# Antibody mutations against a DUF4304 domain-containing protein

The target is a DUF4304 domain-containing protein from Bacteroidota, or possibly one domain of it: MAKCDPITYEGVTRQIFEGLKQELEAKGFSVPGPSGIISGPFSIQVEYDWSEGNQTLYTRVVDKSFFVPCSQIHDQLSQALNKYIA

The starting antibody Fv, numbered sequentially along each chain: VH: EVQLVQSGAEVKKPGASVKVSCKASGYTFTDYNIHWVRQAPGQGLEWIGGINPWEGNFKYRQKFQGRVTMTADTSTSTVYMELSSLRSEDTAVYYCARPYPPRIWISYKDSGSVWGQGTLVTVSS VL: DVQVTQSPSSLSASVGDRVTITCRSSQSDSRSSSAYAISWYLHKPGKAPQLLIYEGSKRASGVPDRFSGSGSGTDFTLTISSLQPEDFATYYCMQMGASTSTFGQGTKVEIK

Computed backbone of the complex, before any changes:
Amino acid sequence: MAKCDPITYEGVTRQIFEGLKQELEAKGFSVPGPSGIISGPFSIQVEYDWSEGNQTLYTRVVDKSFFVPCSQIHDQLSQALNKYIA
Amino acid sequence: EVQLVQSGAEVKKPGASVKVSCKASGYTFTDYNIHWVRQAPGQGLEWIGGINPWEGNFKYRQKFQGRVTMTADTSTSTVYMELSSLRSEDTAVYYCARPYPPRIWISYKDSGSVWGQGTLVTVSS
Amino acid sequence: DVQVTQSPSSLSASVGDRVTITCRSSQSDSRSSSAYAISWYLHKPGKAPQLLIYEGSKRASGVPDRFSGSGSGTDFTLTISSLQPEDFATYYCMQMGASTSTFGQGTKVEIK
């Protein structure tokens, strides 16, 4: 069951995806390959699927702590991606 | 300027209910939870519960389960806490707060901690 | 609900002293980085509480660098390296649990 609405990000190149993965791993999240479940602190679990060919990153938060609003997860994910988009 | 402005002081008799309002301004109301904390005379801070105005869900400390109700009105950016079956030990200053949410994986947004001015609720016979 | 115990309950100190307050929670599970769930607040009579430290060790905006937080697991420390006259207040740690938050009972710092 999804906790938050799904979001698909466009323009996600390999450089952008690898940058996001490195940043999340530095914060204690697991990012197992191009698709799967991002998991880590605050009971956060994000279903994701990165298509390198389409340059799309599908995401859907499927679990999280009460203390972390969906909008904070979405804002922080969007900000992390925008950091690498030039 | 981010602000939380609470309703005024209340005097209640034992067994009554009180409903305290907390109006938020200066930020996107639905992006943050609001929590309620009280301090009785001579006591420490006590977390009562919280509400997520976007998701519409809430959590209460176990000792308040069944006596507290938190609601949010997104059209007025206002949160309410209602405490029923009041007793003298419920006399306290009640604060609403937008606590700092944990930074998850990016540090570019500083959401700081914001508190209302407090609402004195006095329960006396 | 997580229990949180602060030590000491009160202390007397002079301006310029180093002050150390500890916070122990009954639970460190549910999150891989429990330090991210700890914050420290300053509270003076007649005023709303003020956030000092979040995520265990990060100073909130405008908080002087004499305040520092440290610790991990279930044990956390707030240190004031050189106590100033404005630092006489009651200090609270707060542990964010899985679904509820818990304040410690507080530590009153009084002038000697």
């Amino acid at each position: 069951m999804a906790k938050c609405d799904p979001i698909t990000y466009e323009g996600v190149t390999r450089q952008i995806f690898e940058g996001l993965k490195q940043e999340l791993e530095a914060k204690g999240f697991s990012v197992p390959g191009p698709s799967g479940i991002i998991s880590g602190p605050f009971s956060i679990q994000v279903e994701y699927d990165w298509s390198e060919g389409n340059q799309t990153l599908y995401t859907r938060v499927v679990d999280k702590s009460f203390f972390v609003p969906c909008s904070q997860i979405h804002d922080q994910l969007s900000q992390a991606l925008n950091k690498y988009i030039a | 300027e981010v602000q939380l402005v609470q309703s005024g002081a209340e005097v209640k008799k034992p067994g009554a209910s009180v409903k305290v309002s907390c109006k938020a301004s200066g930020y996107t109301f639905t992006d943050y939870n609001i929590h309620w904390v009280r301090q009785a005379p001579g006591q420490g801070l006590e977390w009562i519960g919280g509400i997520n105005p976007w998701e519409g869900n809430f959590k209460y400390r176990q000792k308040f389960q069944g006596r507290v109700t938190m609601t949010a009105d997104t059209s007025t950016s206002t949160v309410y806490m209602e405490l029923s079956s009041l007793r003298s030990e419920d006399t306290a200053v009640y604060y609403c707060a937008r606590p700092y949410p944990p930074r998850i994986w990016i540090s570019y947004k500083d959401s700081g901690s914001v508190w209302g001015q407090g609402t004195l609720v006095t329960v006396s016979s | 609900d997580v229990q949180v115990t602060q030590s000491p309950s009160s202390l007397s100190a002079s301006v310029g002293d180093r002050v150390t307050i500890t916070c122990r929670s009954s639970q460190s599970d549910s999150r891989s980085s429990s330090a991210y769930a700890i914050s420290w607040y300053l509270h003076k009579p007649g005023k709303a509480p003020q956030l000092l430290i979040y995520e265990g060790s990060k100073r909130a905006s405008g908080v002087p660098d004499r305040f520092s937080g440290s610790g991990s697991g279930t044990d956390f420390t707030l240190t004031i390296s050189s106590l100033q006259p404005e630092d006489f207040a009651t200090y609270y740690c707060m542990q964010m649990g899985a679904s509820t938050s818990t304040f410690g009972q507080g530590t009153k710092v009084e002038i000697k």

Every structure and binding effect described here is computed, not measured.

1. Is the heavy-chain W105L mutant predicted to bind more tightly than its parent, the starting antibody? No, predicted binding is essentially unchanged. In CDR-H3, Trp105 lies against target Leu24, Lys27, Phe29, Ile73, Gln76 and Leu77. Leucine keeps only Leu24, Gln76 and Leu77, along with the hydrogen bond from its backbone to Gln76. The large ring's extra reach apparently adds little, and the parent stays.

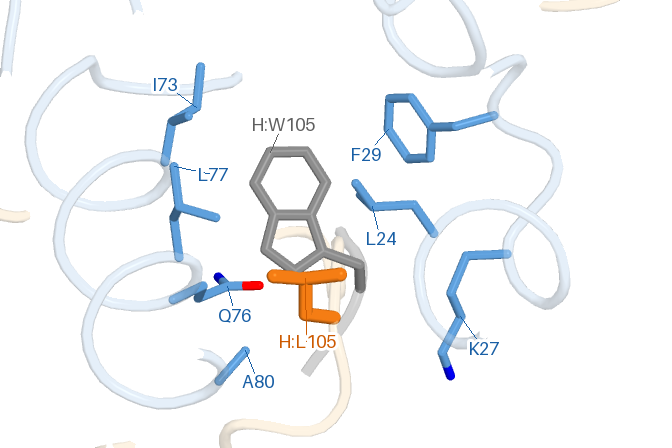
Heavy-chain W105L, with the old side chain in gray, the new one in orange, and target residues including Leu24, Phe29, Gln76 and Leu77 in blue. The close-ups each come from a single predicted structure, whose polar contacts are dashed; some don't hold up in repeat predictions, and the text doesn't count them.

2. Does heavy-chain R103E sort as a stronger binder, a weaker binder or no change? A stronger binder, by prediction. This CDR-H3 residue only grazes target Phe42 and Gln76, before and after. Nearby, heavy-chain Ile104 gains contact with target Gln72, while heavy-chain Trp105 loses target Lys27. Reversing the charge may alter the loop's shape or electrostatics, but the contacts do not explain the gain. This mutant becomes the parent.

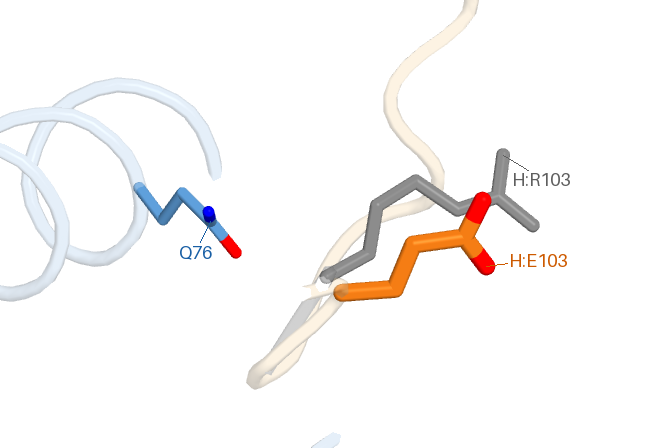
Heavy-chain R103E beside target Gln76.

3. True or false: heavy-chain G50F changes predicted binding very little? False; it deteriorates. Gly50 in CDR-H2 hardly reaches target Phe66, whereas phenylalanine rests against both Phe66 and Phe67. However, heavy-chain Asn33 shifts its hydrogen bond from the target backbone at Phe66 to Phe67, and heavy-chain Pro102 loses target Phe42. The added bulk probably disturbs the surrounding fit, and glycine stays.

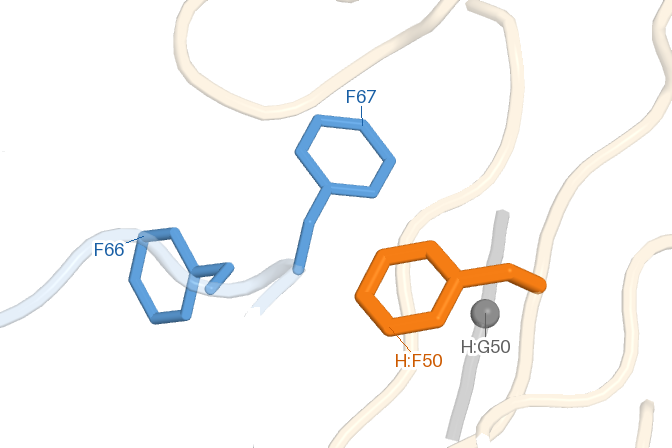
Heavy-chain G50F with target Phe66 and Phe67.

4. Up, down or flat: predicted binding after heavy-chain I51N? Down. Either residue at this CDR-H2 position only brushes target Phe66. Heavy-chain Asn52 gains contact with that residue, but heavy-chain Glu55 loses target Cys70, and the backbone of heavy-chain Asp31 loses its hydrogen bond to target Ser71. Isoleucine may support the loop from within better than polar asparagine can, and it is retained.

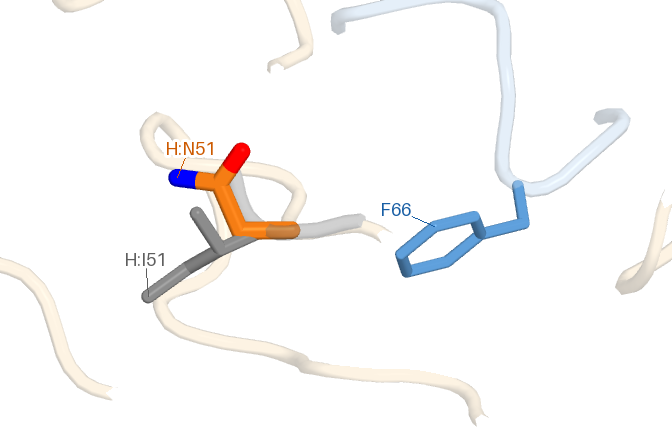
Heavy-chain I51N near target Phe66.

5. Does light-chain A98I reduce predicted affinity? No, it seems steady. With either side chain, the backbone of this CDR-L3 residue hydrogen-bonds to target Ser65 and to the backbone of target Phe66. The larger hydrophobic group finds no new partner, which likely explains the tie. The parent is unchanged.

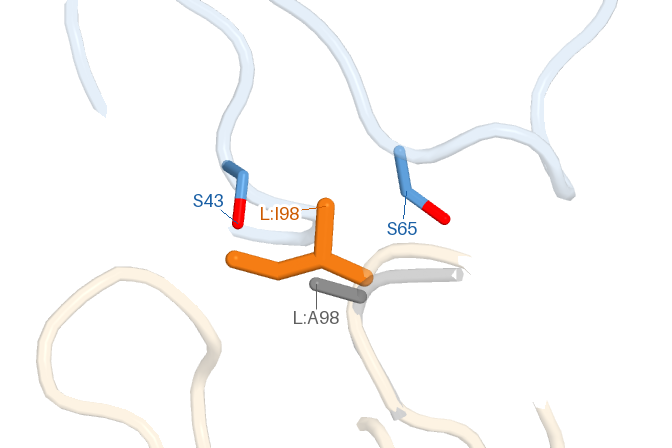
Light-chain A98I with target Ser43 and Ser65.

6. Is the heavy-chain N52D mutant expected to bind more tightly than the parent? No, computed binding is about the same. Both residues sit in CDR-H2, at the fringe of target Phe66 and Pro69. Heavy-chain Glu55 and Asn57 lose target Cys70 and Phe66, respectively, while heavy-chain Trp105 gains target Ile44. These shifts may offset one another, and the mutation is not kept.

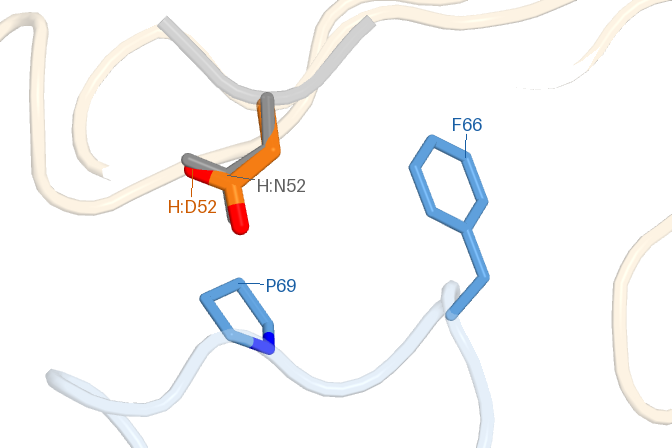
Heavy-chain N52D with target Phe66 and Pro69.

7. Which bin fits heavy-chain F58M: stronger, weaker or no change? No change is predicted. Neither side chain at this CDR-H2 position does more than skim target Phe66, and heavy-chain Ile104 loses target Gln72 at no evident cost. One hydrophobic residue seems to stand in for the other, so the parent remains.

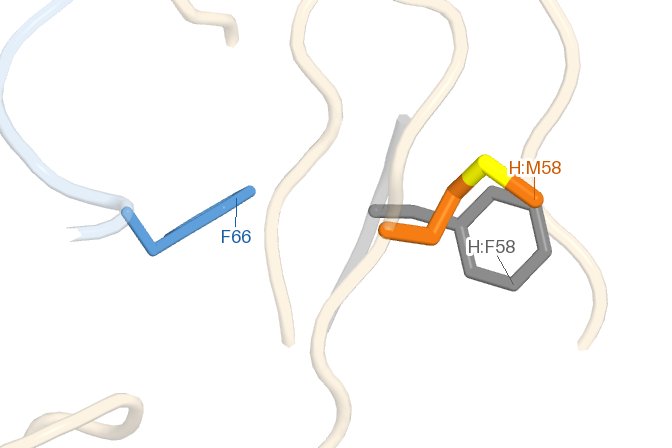
Heavy-chain F58M near target Phe66.

8. True or false: on the parent carrying heavy-chain R103E, heavy-chain W105L changes predicted binding very little? False; it improves. Leucine gives up target Phe29, Val46 and Ile73, keeps Leu24, Gln76 and Leu77, and adds Glu23 and Ala80. Heavy-chain Ile104 trades target Val68 and Gln72 for Phe42, and the backbone of heavy-chain Ile106 gains a hydrogen bond to target Gln76. The smaller side chain may let CDR-H3 settle better against the target's helices. Because the same mutation is neutral in the starting antibody, its benefit appears to depend on heavy-chain Glu103. Heavy-chain R103E+W105L becomes the parent.

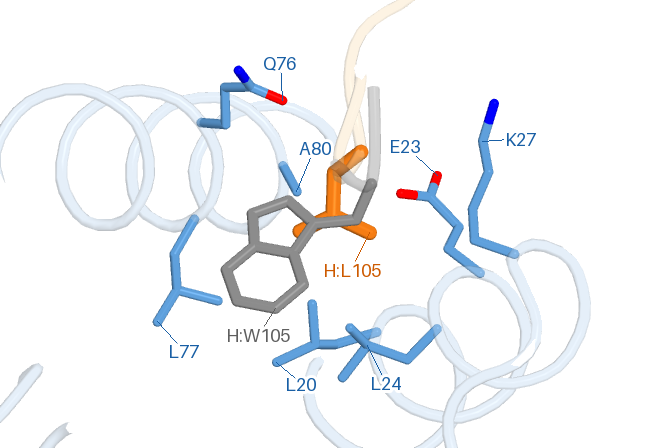
Heavy-chain W105L among target Glu23, Leu24, Gln76, Leu77 and Ala80.

9. Up, down or flat: predicted binding after heavy-chain I104D? Far down. In CDR-H3, Ile104 nestles among target Phe29, Phe42, Ile44 and Ile73, and its backbone hydrogen-bonds to target Gln76. The mutant cannot be placed reliably on the target, so its contacts are unknown. Burying a charged carboxylate in this hydrophobic pocket would probably be costly. Isoleucine stays.

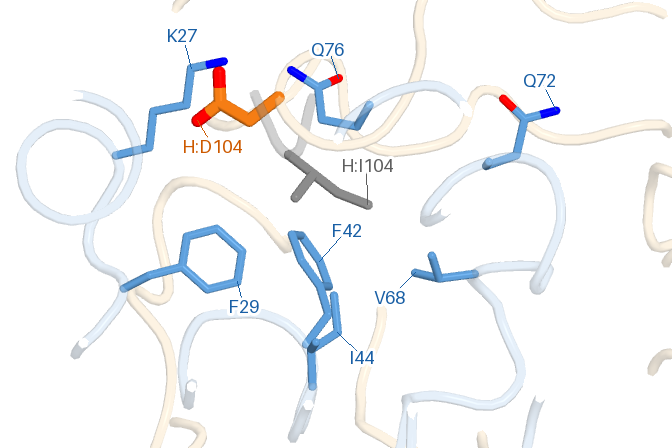
Heavy-chain I104D with target Phe29, Phe42, Ile44 and Gln76.

10. Does heavy-chain P102D reduce predicted affinity? Yes, it seems to decrease. Aspartate keeps this CDR-H3 residue's backbone hydrogen bond to target Gln76 but loses proline's packing against target Phe42 and Val68. Despite some new contacts nearby, heavy-chain Ile104 also loses target Phe29 and Ile44. Proline probably supplies both a nonpolar surface and a stiff loop, and the parent keeps it.

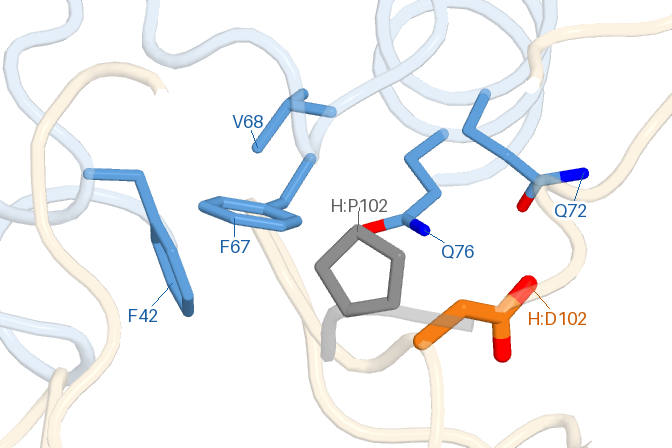
Heavy-chain P102D with target Phe42, Val68 and Gln76.

11. Is the light-chain A98K mutant predicted to bind more tightly than the parent? Yes, it is. Lysine preserves alanine's backbone hydrogen bonds to target Ser65 and Phe66, lies along target Ser43 and forms a salt bridge with target Asp63. Its long, positively charged side chain reaches an acidic partner unavailable to alanine or isoleucine, the likely source of the gain. This mutant becomes the parent.

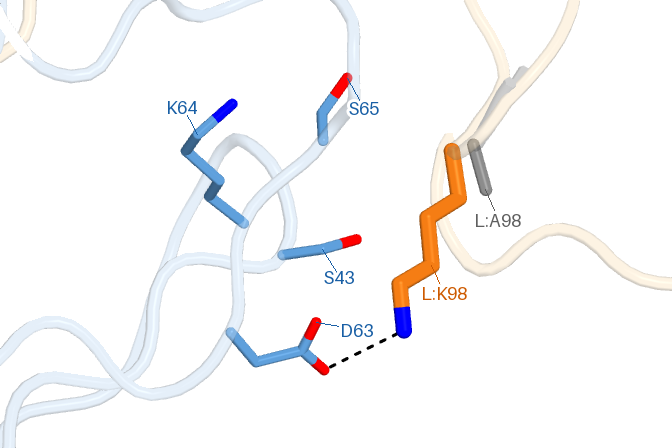
Light-chain A98K with target Ser43, Asp63, Lys64 and Ser65.

12. Does light-chain K98M sort as stronger, weaker or no change? Weaker, by prediction. Methionine still touches target Ser43 and Ser65, but the salt bridge to target Asp63 and the backbone hydrogen bond to Ser65 disappear. Light-chain Arg31 pairs with Asp63 instead, apparently without making up the loss. Length alone seems insufficient, and lysine stays.

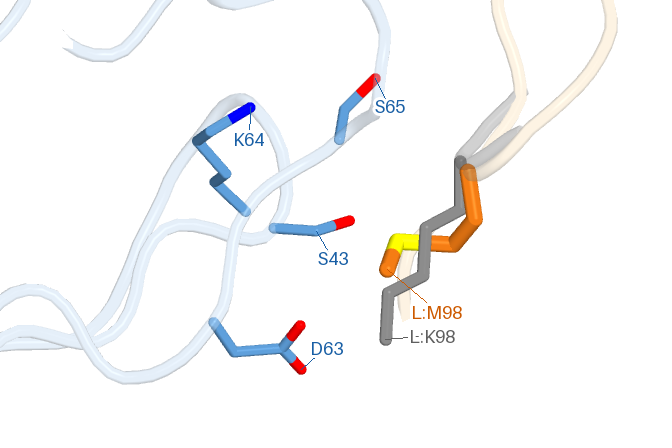
Light-chain K98M with target Ser43, Asp63, Lys64 and Ser65.

13. True or false: heavy-chain N33I changes predicted binding very little? True. In CDR-H1, Asn33 hydrogen-bonds to the backbone of target Phe66. Isoleucine replaces that bond with packing against target Phe66, Phe67 and Pro69, while light-chain Ser101 loses Phe67. The exchange of polar for nonpolar contact looks even, and the parent stands.

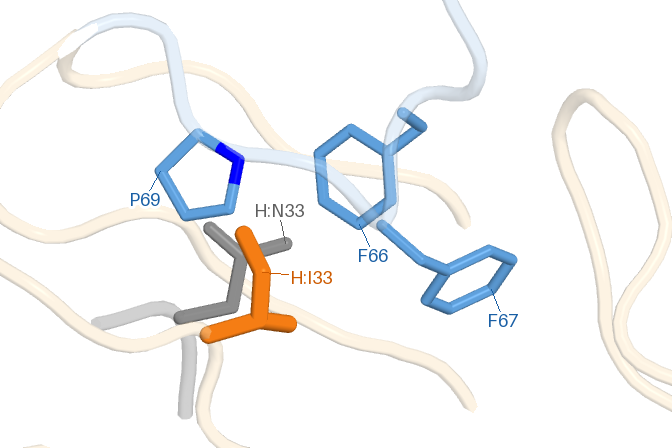
Heavy-chain N33I with target Phe66, Phe67 and Pro69.

14. Up, down or flat: predicted binding after light-chain K98L? Down. Leucine keeps only the backbone hydrogen bond with target Phe66, losing lysine's contacts with target Ser43, Asp63 and Ser65. As with methionine, this suggests that hydrophobic bulk cannot replace a positive charge at this polar patch. The mutation is dropped.

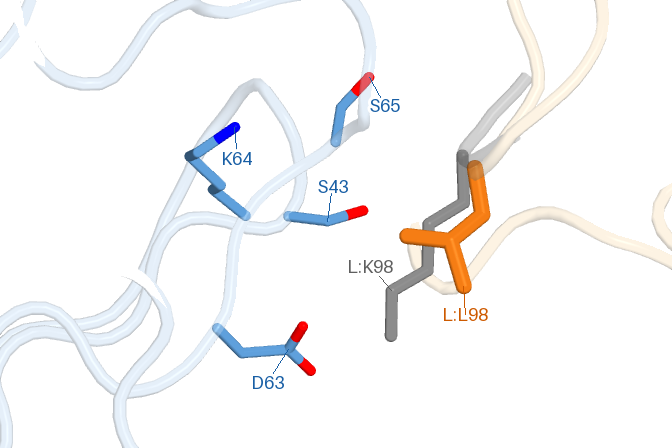
Light-chain K98L with target Ser43, Asp63, Lys64 and Ser65.

15. Does heavy-chain L105P reduce predicted affinity? Yes, it seems to fall sharply. Proline touches only target Phe29, giving up all of leucine's helix contacts and its backbone hydrogen bond to target Gln76. Heavy-chain Tyr108 also loses its hydrogen bond to Gln76. Proline has no backbone NH and restricts loop shape, either of which could contribute. Leucine stays.

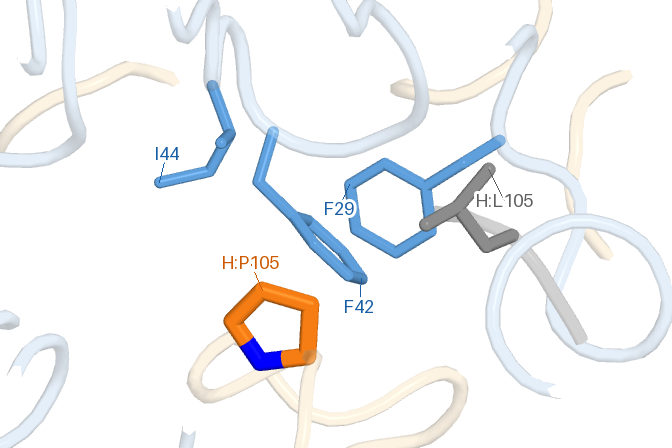
Heavy-chain L105P, with the parent laid onto the mutant's pose, near target Phe29, Phe42 and Ile44.

16. Is the heavy-chain L105Q mutant expected to bind more tightly than the parent? No; predicted binding is far weaker. Where leucine fits against the helices, glutamine makes no consistent target contact. Heavy-chain Ile104 also loses target Ile44 and Ile73, and heavy-chain Pro102 loses its backbone hydrogen bond to target Gln76. A polar amide probably suits the surface around target Leu24 and Leu77 much less well than leucine or tryptophan does. The parent stays.

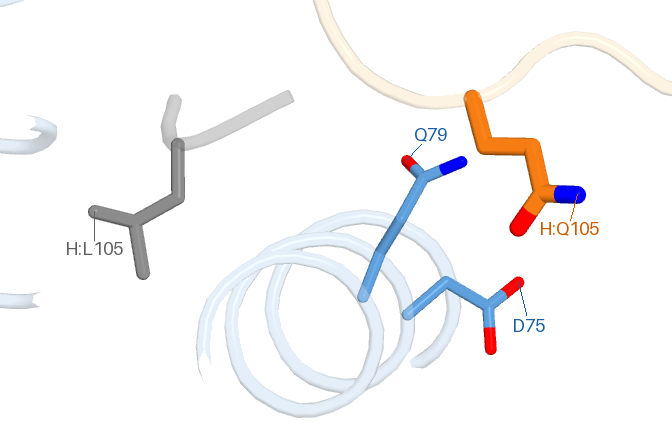
Heavy-chain L105Q, with the parent laid onto the mutant's pose, near target Asp75 and Gln79.

The best design of the series carries heavy-chain R103E+W105L and light-chain A98K. It is predicted to bind far better than the starting antibody, and its interface is modelled with confidence.

Its sequence: VH: EVQLVQSGAEVKKPGASVKVSCKASGYTFTDYNIHWVRQAPGQGLEWIGGINPWEGNFKYRQKFQGRVTMTADTSTSTVYMELSSLRSEDTAVYYCARPYPPEILISYKDSGSVWGQGTLVTVSS VL: DVQVTQSPSSLSASVGDRVTITCRSSQSDSRSSSAYAISWYLHKPGKAPQLLIYEGSKRASGVPDRFSGSGSGTDFTLTISSLQPEDFATYYCMQMGKSTSTFGQGTKVEIK

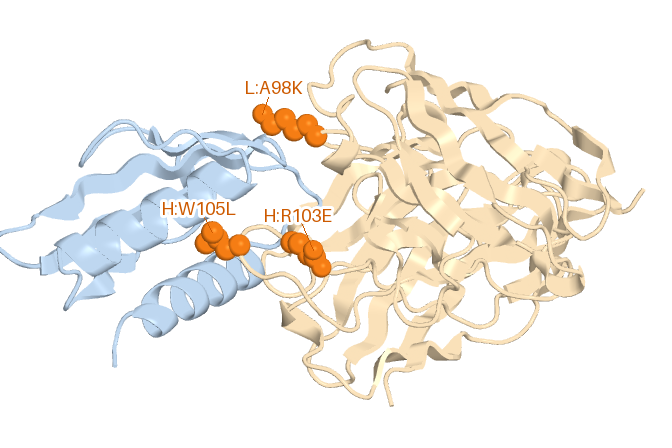
The whole final complex, with the target in pale blue, the antibody in pale orange, and the side chains of heavy-chain R103E+W105L and light-chain A98K as orange spheres.

Against this target, the predictions favor a CDR-H3 with a nonpolar contact face: heavy-chain Pro102 on target Phe42 and Val68, heavy-chain Ile104 in the pocket around target Phe29, Ile44 and Ile73, and heavy-chain Leu105 against target Leu24, Leu77 and Ala80. The loop's backbone should remain free to hydrogen-bond to target Gln76. Glutamate is preferred to arginine at heavy-chain 103 for reasons that remain unclear, and leucine outperforms tryptophan at heavy-chain 105 only alongside it.

The predictions also favor a long, positive side chain at light-chain 98, where lysine reaches target Asp63. Nearby, heavy-chain Asn57 and Lys59 cover target Phe66, while heavy-chain His35 and Trp47 and light-chain Met96 surround target Phe67. Heavy-chain positions 33, 52 and 58 tolerate the mutations tried. The changes to avoid are aspartate at heavy-chain 102 or 104, proline or glutamine at heavy-chain 105, a bulky ring at heavy-chain 50, asparagine at heavy-chain 51, and hydrophobic replacements for light-chain Lys98.